# A nanobody against a ChuX/HutX family protein

The target is a ChuX/HutX family heme-like substrate-binding protein from the Burkholderia cepacia complex.

Target sequence: MAALRRDFTTLRTERKLRHRDAAATLGVSEGEALAAFVGEHVVRLDARFVELYEAIPLLGTVMTLTRNEAAVHEKIGQFEKMSHDGQVGLALGSAIDLRIFYGKWASAFAVREASEQGGERKSLQFFDAQGTAITKLY

Starting nanobody, numbered sequentially along the chain: QVQLVESGGGLVQAGGSLRLSCAASGSISSSNNLGWYRQAPGKQRELVAAIIGGLIPAYADSVKGRFTLSRDNAKNTVYLQMNSLKPEDTAVYYCNVIGSGLYWGQGTQVTVSS

Co-folded model of the target and the binder:
Amino acid sequence: MAALRRDFTTLRTERKLRHRDAAATLGVSEGEALAAFVGEHVVRLDARFVELYEAIPLLGTVMTLTRNEAAVHEKIGQFEKMSHDGQVGLALGSAIDLRIFYGKWASAFAVREASEQGGERKSLQFFDAQGTAITKLY
Amino acid sequence: QVQLVESGGGLVQAGGSLRLSCAASGSISSSNNLGWYRQAPGKQRELVAAIIGGLIPAYADSVKGRFTLSRDNAKNTVYLQMNSLKPEDTAVYYCNVIGSGLYWGQGTQVTVSS
Repeated sequence: MAALRRDFTTLRTERKLRHRDAAATLGVSEGEALAAFVGEHVVRLDARFVELYEAIPLLGTVMTLTRNEAAVHEKIGQFEKMSHDGQVGLALGSAIDLRIFYGKWASAFAVREASEQGGERKSLQFFDAQGTAITKLY
Repeated sequence: QVQLVESGGGLVQAGGSLRLSCAASGSISSSNNLGWYRQAPGKQRELVAAIIGGLIPAYADSVKGRFTLSRDNAKNTVYLQMNSLKPEDTAVYYCNVIGSGLYWGQGTQVTVSS
């Protein structure tokens, strides 16, 4: 863990790599790289994803981000109404509509980082069993 | 395993304040997502405030700006400061881990008179 933290930090600061790119350079998943900082600026959350998403409307306005190698989707708004049927979630609202399949989700983290624009940025980040990002909330 | 005990309720006039406490009798890990719920007569229990991972506070719109959630890890205690109370805040208040829907304590009664 200490060596991974050091090497990751070096790539981020000296080579200016983004989180995803630094993880790829080190041959670890994005989720593994984030997990290395648990206890510092990262908190691992219980894998109670349905229950966690039932609390998301209380956050107010967020930016929900979903991305892979081929596309990035970002939407700003409030989660207004959540409903669940087993491990399937449905978010309905004026800004954000999502169908969510929690069976593919494996880990969640709360993250606090310094923003380059001043202040701090908080996020919730969710990953599959391979440590690949599923979605993030800012 | 965690047992959570609520206290601090009472009768208060509209516009008044109360501070609720939630004492834990086991270790509260940072992975736990703690919330305050309330249930008014004839209504379903609702989440009104939460602190996700001990890091991200969240509030229902009906209480935002009036209620403040805080946590004292040294005392294993979570507080809900309720200001500018309204009659519609009258309910039994419960503290629990988010998603722990089967094991509710007795709660603490808050009654706001007009």

Every structure and outcome here reflects a computer prediction of the interface, and none is a laboratory measurement.

## The CDR loops and their footholds

The first mutant of the nanobody combines Ser30Tyr in CDR1 with Gly53Trp in CDR2, and the predicted verdict is greatly reduced binding. In the starting design, Ser30 only grazes the target's Val43, while Gly53 lies lightly against the target's Val43 and Leu45. The mutant has no reliable pose, so its contacts are unknown. Two large rings may overfill spaces that suit small residues, though either one could be responsible. The starting design remains the lead.

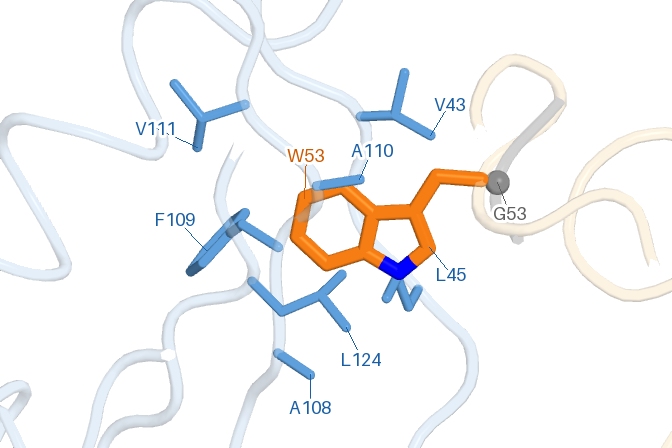
Gly53Trp is laid onto the earlier design's pose near target Val43, Leu45 and Ala110, with the old residue gray, the new side chain orange and target residues blue. Throughout, dashed lines are the polar contacts of just the one model drawn; the description keeps to bonds found in a majority of the models.

Asn32Gly with Gly53Tyr is predicted to weaken binding severely. The binder's Asn32 in CDR1 has only marginal contact with the target's Asp46, and once it and Gly53 are replaced, no convincing complex emerges. An aromatic ring at binder position 53 is common to both mutants so far, which suggests crowding beside target Val43 and Leu45. A glycine at position 32 could also loosen CDR1. Neither replacement is kept.

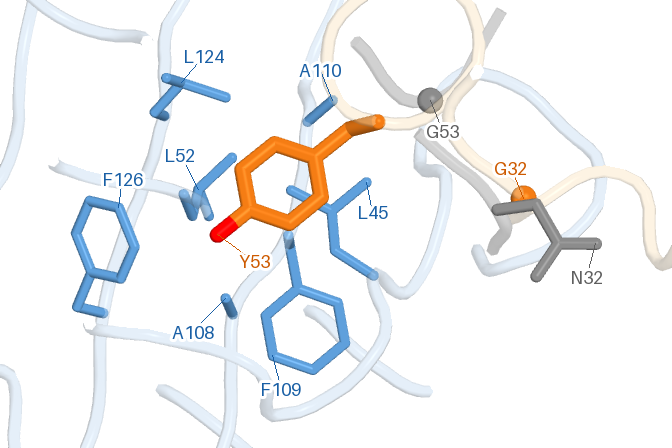
Gly53Tyr and Asn32Gly are laid onto the earlier design's pose, with target Leu45, Leu52, Ala110 and Leu124 drawn.

Swapped into the current lead, Ile98Glu in CDR3 sharply impairs predicted binding. The binder's Ile98 rests against Glu51 in a target helix, and with glutamate in its place the pose becomes uncertain. This single replacement probably both removes nonpolar packing and brings two negative charges together. Ile98 stays.

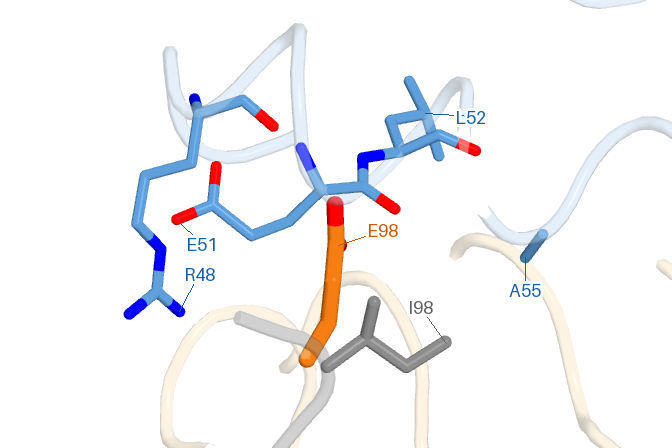
Ile98Glu is shown with target Arg48, Glu51, Leu52 and Ala55.

## CDR2 across the strands and helix

Leu55Phe in CDR2 leaves the binder's modelled hold on the target tighter. The original leucine lies on the target strand formed by Ala110, Val111 and Arg112, and its backbone hydrogen-bonds to target Lys122. Phenylalanine keeps all of this and extends the packing to target Val43 and Lys122. A broad ring plausibly suits this surface because it can cover both the small nonpolar residues and the hydrocarbon stems of arginine and lysine. The gain comes despite the loss of one hydrogen bond from binder Ser31 to target Asp46, and this mutant becomes the current lead.

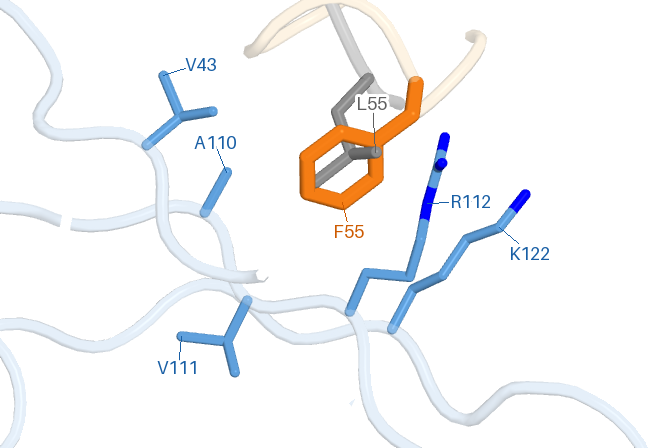
Leu55Phe is shown with target Val43, Ala110, Val111, Arg112 and Lys122.

The next mutant carries Ser30Asp and Ala58Gly, and its predicted binding is enhanced. The binder's Asp30 settles against target Val43, which serine only brushed. In CDR2, removing the methyl group at position 58 reduces packing on the target's helical Leu58 and Leu59 to a light touch, while binder Ile56 gains contact with that same Leu59. Glycine may let the binder seat differently against the helix, but the two contributions cannot be separated. Both replacements enter the lead.

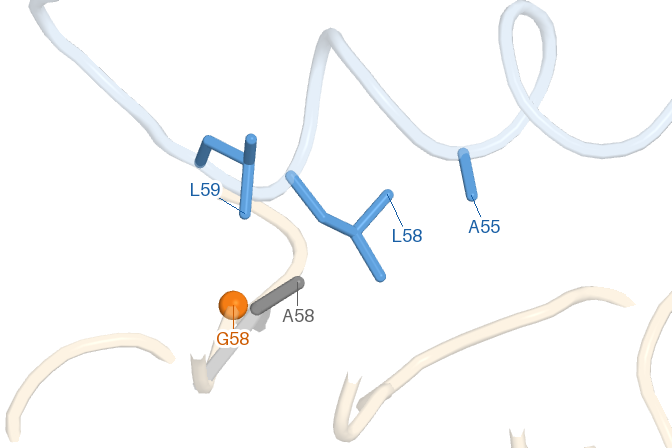
Ala58Gly is shown with target Ala55, Leu58 and Leu59.

For Gly53Tyr paired with Ile98His, the computed verdict is greatly reduced binding. In the lead, Gly53 skims the target's Val43, Leu45 and Ala110, and Ile98 sits on the target's Glu51. The mutant yields no dependable pose. Both positions have already figured in large losses, so crowding at 53, a more polar residue at 98, or both could be at work. The lead is unchanged.

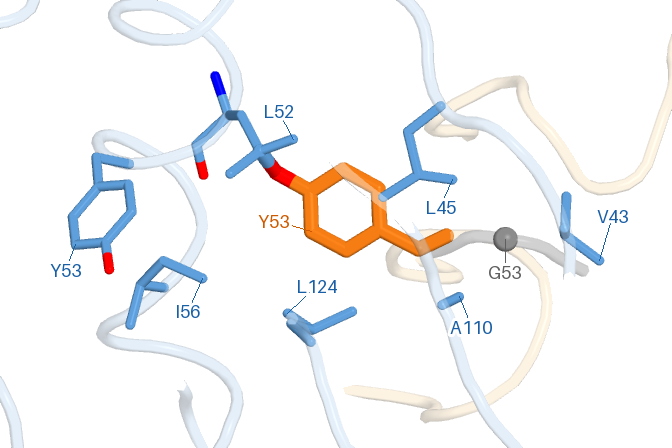
Gly53Tyr is shown with target Val43, Leu45, Leu52, Ala110 and Leu124.

Pro57Ile in CDR2 and Ser100Gly in CDR3 together are predicted to strengthen binding. Their own contacts do not explain it: binder position 57 barely reaches target Leu59 with either residue, and position 100 has no consistent partner. The gains appear elsewhere, with binder Asn33 packing on target Leu52 and binder Ile52 on target Leu45. Removing a proline and adding a glycine both relax the backbone, which may help other residues settle. The pair is carried forward into a new lead.

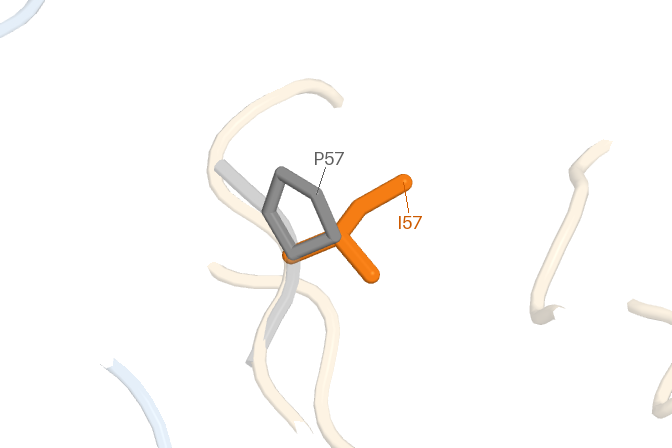
Pro57Ile is shown with no target residue close enough to be drawn.

## CDR3 and the flanks of the site

Introduced into the current lead, Ile98Leu and Gly99Ala impair predicted binding. Leucine at binder position 98 packs on target Ala55 instead of Glu51, and Ala99 leans on target Arg48, which glycine hardly touched. Meanwhile, binder Asp30 loses its packing on target Val43, and binder Asn33 and Ile52 both lose theirs on target Leu52. A local change in CDR3 shape appears to disturb the fit of the other loops. The lead keeps Ile98 and Gly99.

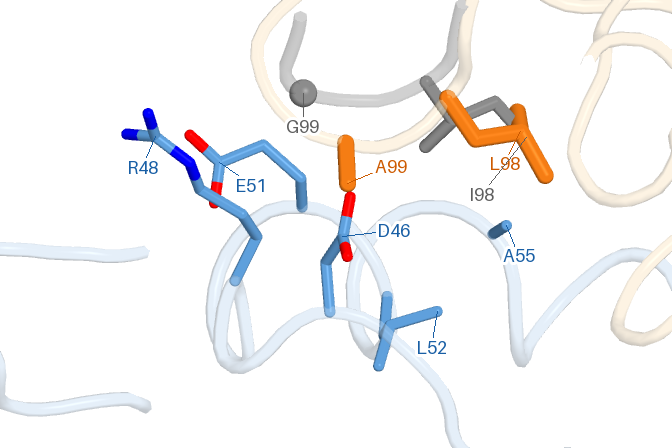
Ile98Leu and Gly99Ala are shown with target Asp46, Arg48, Glu51, Leu52 and Ala55.

Asp30Leu with Gly58Ile leaves the predicted hold far looser. The binder's Leu30 lies on target Val43 as aspartate did, and its Ile58 now presses on target Ala55, Leu58 and Leu59. There are further additions, with binder Ser31 engaging target Leu45 and Asp46 and binder Ile98 reaching target Ala55.

However, the backbone hydrogen bond from binder Tyr59 to target Leu58 disappears, as does the packing of binder Ile56 on target Leu59 and of binder Asn33 on target Leu52. The likely reading is that a branched side chain at position 58 props the binder away from the helix, although Leu30 may share the blame. Added hydrophobic contact need not mean a better fit, and neither replacement is retained.

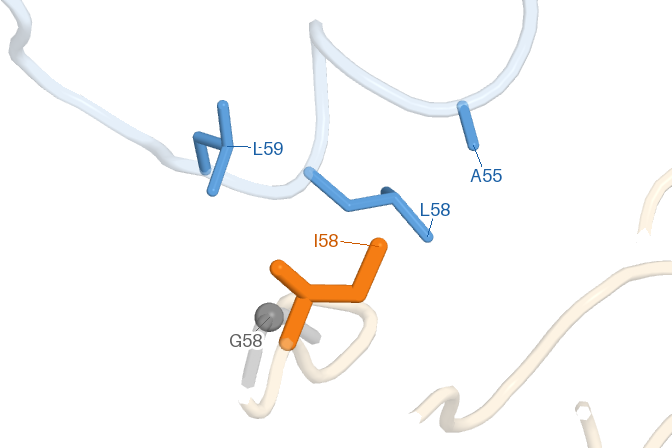
Gly58Ile is shown with target Ala55, Leu58 and Leu59.

In the mutant with Asn33Thr and Gly99Ala, predicted binding is essentially preserved. Threonine in CDR1 maintains the packing on target Leu52. CDR3 engages the neighboring target loop: the backbones of binder Ala99 and Gly100 hydrogen-bond to Asp46, and binder Ile98 packs on Asp46 and Arg48. These gains may be offset by binder Ile52 losing its packing on target Leu52. Alanine at position 99 is thus tolerated in this pairing, which casts some suspicion on Leu98 in the earlier one. The lead stays as it is.

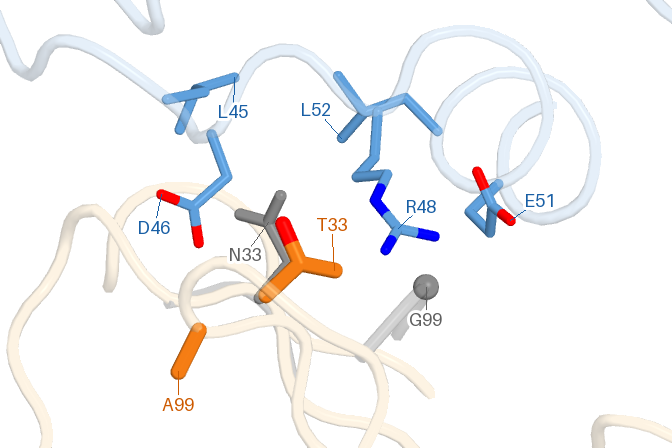
Asn33Thr and Gly99Ala are shown with target Leu45, Asp46, Arg48, Glu51 and Leu52.

The computed verdict on Tyr59Phe in CDR2 is virtually unchanged binding. This binder residue holds target Leu58 through a backbone-to-backbone hydrogen bond, which survives removal of the ring hydroxyl, so the hydroxyl seems dispensable. Elsewhere, binder Ser31 gains a hydrogen bond to the backbone of target Arg44, and binder Asn33 loses its packing on target Leu52. The lead retains tyrosine.

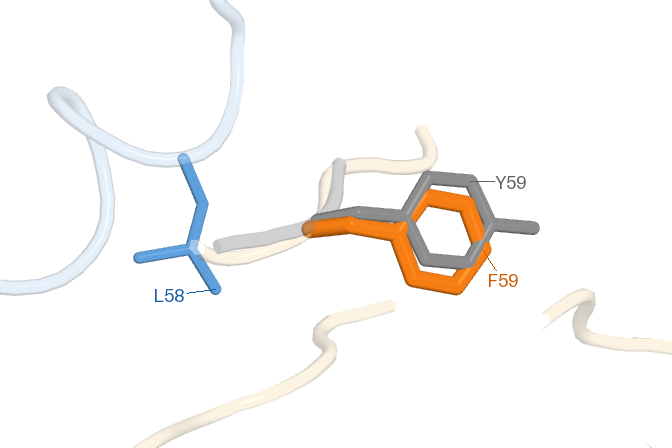
Tyr59Phe is shown with target Leu58.

Asn33Thr combined with Leu102Val in CDR3 is expected to leave binding about as it is. Here binder Thr33 only grazes target Leu52, while Val102 packs on target Glu51, where leucine had no stable contact. Binder Ser31 adds a hydrogen bond to target Asp46, and binder Ile98 meets target Arg48. The rearrangement brings no net benefit and is not adopted.

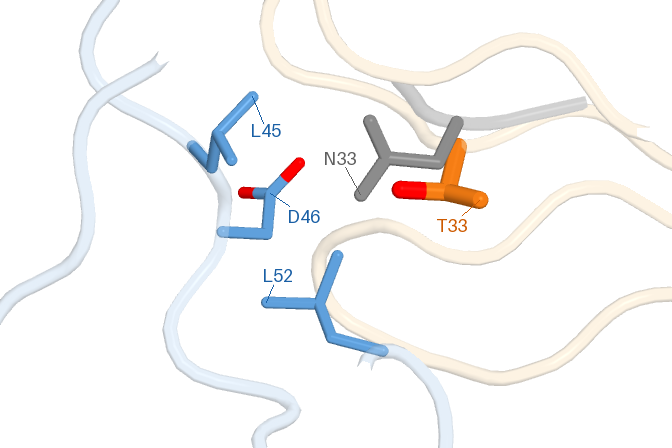
Asn33Thr is shown with target Leu45, Asp46 and Leu52.

Placed alone in the current lead, Gly99Ile impairs modelled binding. The binder's glycine lies lightly against target Arg48 and Glu51, whereas isoleucine just brushes target Asp46. Binder Ile98 picks up target Arg48, and binder Asn33 loses its packing on target Leu52, but both shifts also occur in neutral mutants. More probably, a bulky, branched residue restricts CDR3 and finds little to cover on this charged patch. Gly99 remains.

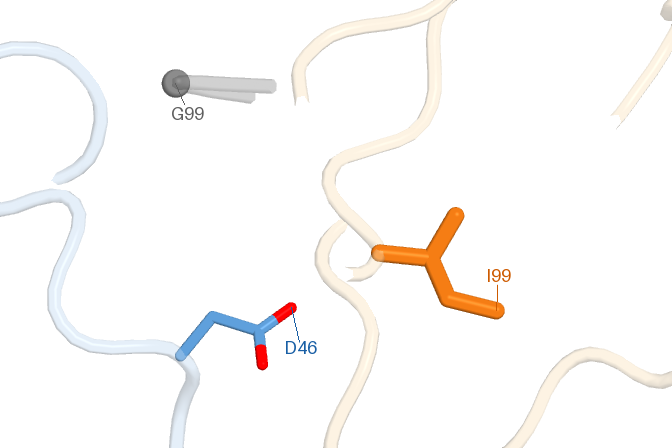
Gly99Ile is shown near target Asp46, with the old binder laid onto the new pose.

## The strand surface around target Arg112

Phe55Asn with Gly99Ser leaves the computed hold looser than the lead's. The binder's Asn55 keeps the backbone hydrogen bond to target Lys122, but packs only on Arg112, giving up the ring's coverage of target Ala110, Val111 and Lys122. Binder Ser99 and Gly100 form backbone hydrogen bonds to target Asp46, binder Ile98 gains target Asp46 and Arg48, and binder Asn33 and Ile52 lose their packing on target Leu52. Much the same CDR3 arrangement accompanies the neutral Asn33Thr and Gly99Ala mutant, so the missing ring is the likelier cause. Neither replacement is kept.

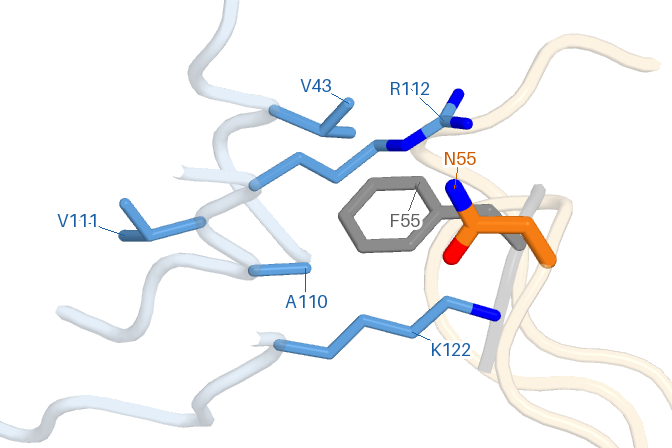
Phe55Asn is shown with target Val43, Ala110, Val111, Arg112 and Lys122.

A mutant bearing Ser31His and Phe55Asp shows diminished binding in the prediction. The binder's Asp55 forms a salt bridge with target Arg112 and retains the backbone bond to target Lys122, but the ring's packing is gone. In CDR1, His31 barely meets target Asp46, losing the backbone hydrogen bond that serine made. Binder Asn32 takes over from Asp30 on target Val43, and binder Ile52 shifts from target Leu45 to Leu59. The salt bridge apparently cannot repay the combined losses, and the lead stands.

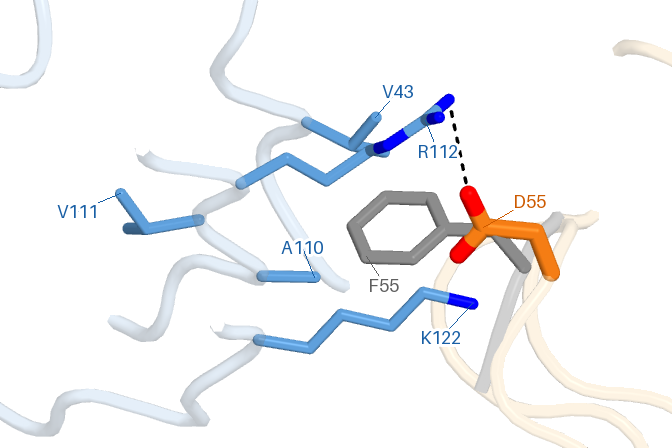
Phe55Asp is shown with target Val43, Ala110, Val111, Arg112 and Lys122.

For Phe55Tyr with Ile56Leu, the predicted verdict is about the same binding. The binder's Tyr55 still covers target Ala110, Arg112 and Lys122, and it trades the hydrogen bond to Lys122 for one to the backbone of target Val111. Binder Leu56 keeps target Lys122 and Leu124 but releases Leu59, which binder Ile52 picks up in place of target Leu45. Binder Ser31 bonds to the backbone of target Arg44, while binder Asn33 loses its packing on target Leu52. Keeping an aromatic ring seems to preserve what matters, but the pair offers no advantage and is not adopted.

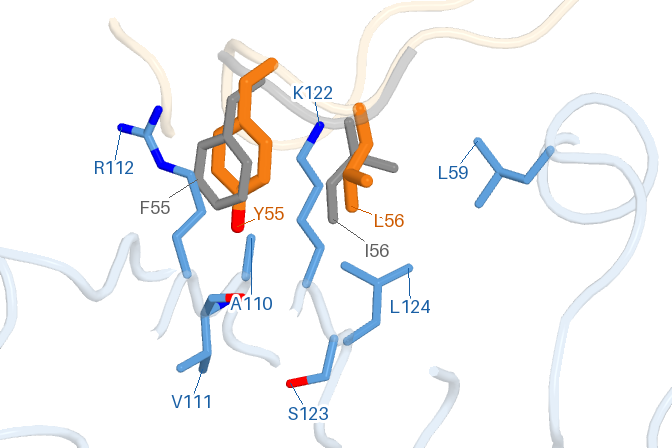
Phe55Tyr and Ile56Leu are shown with target Leu59, Ala110, Val111, Arg112, Lys122 and Leu124.

## What the target wants from a binder

The best design overall carries Ser30Asp, Leu55Phe, Pro57Ile, Ala58Gly and Ser100Gly. It is predicted to bind far better than the starting nanobody, and its interface is modelled with confidence.

Best design: QVQLVESGGGLVQAGGSLRLSCAASGSISDSNNLGWYRQAPGKQRELVAAIIGGFIIGYADSVKGRFTLSRDNAKNTVYLQMNSLKPEDTAVYYCNVIGGGLYWGQGTQVTVSS

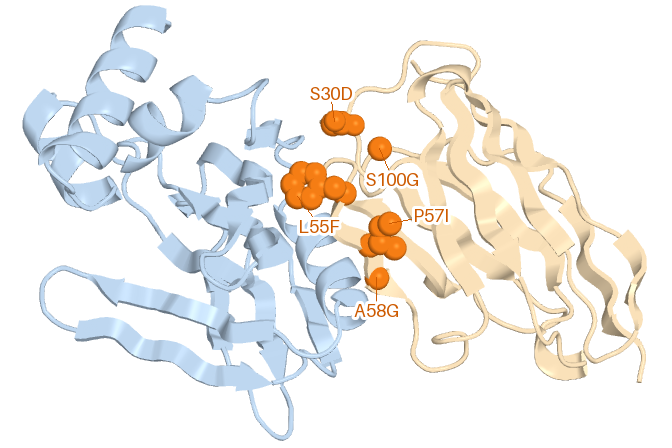
The whole final complex is shown with the target pale blue, the binder pale orange and the side chains that differ from the start as orange spheres.

The predictions favor an interface centered on nonpolar packing by CDR2. Binder position 55 does best with an aromatic ring, phenylalanine or tyrosine, across the target's Ala110 to Arg112 and Lys122. Binder Ile52 covers target Leu45, Leu52 and Leu124, and Ile56 covers target Leu59, Lys122 and Leu124. On the helical side, the binder's framework Leu47 rests on target Ala55 and Leu58, and its Ile98 on target Glu51.

Backbone hydrogen bonds accompany this packing, from binder Ser31 to target Asp46, Phe55 to target Lys122, and Tyr59 to target Leu58. CDR1 adds small polar residues, with Asp30 on target Val43, Asn32 bonded to target Asp46, and Asn33 on target Leu52. The predictions also favor glycine at binder positions 53 and 58 and a small residue at 99. Ile57 and Gly100 are favored as a pair, probably through their effect on loop shape.

The clearest things to avoid, each tested alone, are glutamate at binder position 98 and isoleucine at 99. Paired replacements also argue, less directly, against aromatic rings at 53, a bulky residue at 58, and exchanging the ring at 55 for a small polar or acidic side chain, even one that makes a salt bridge.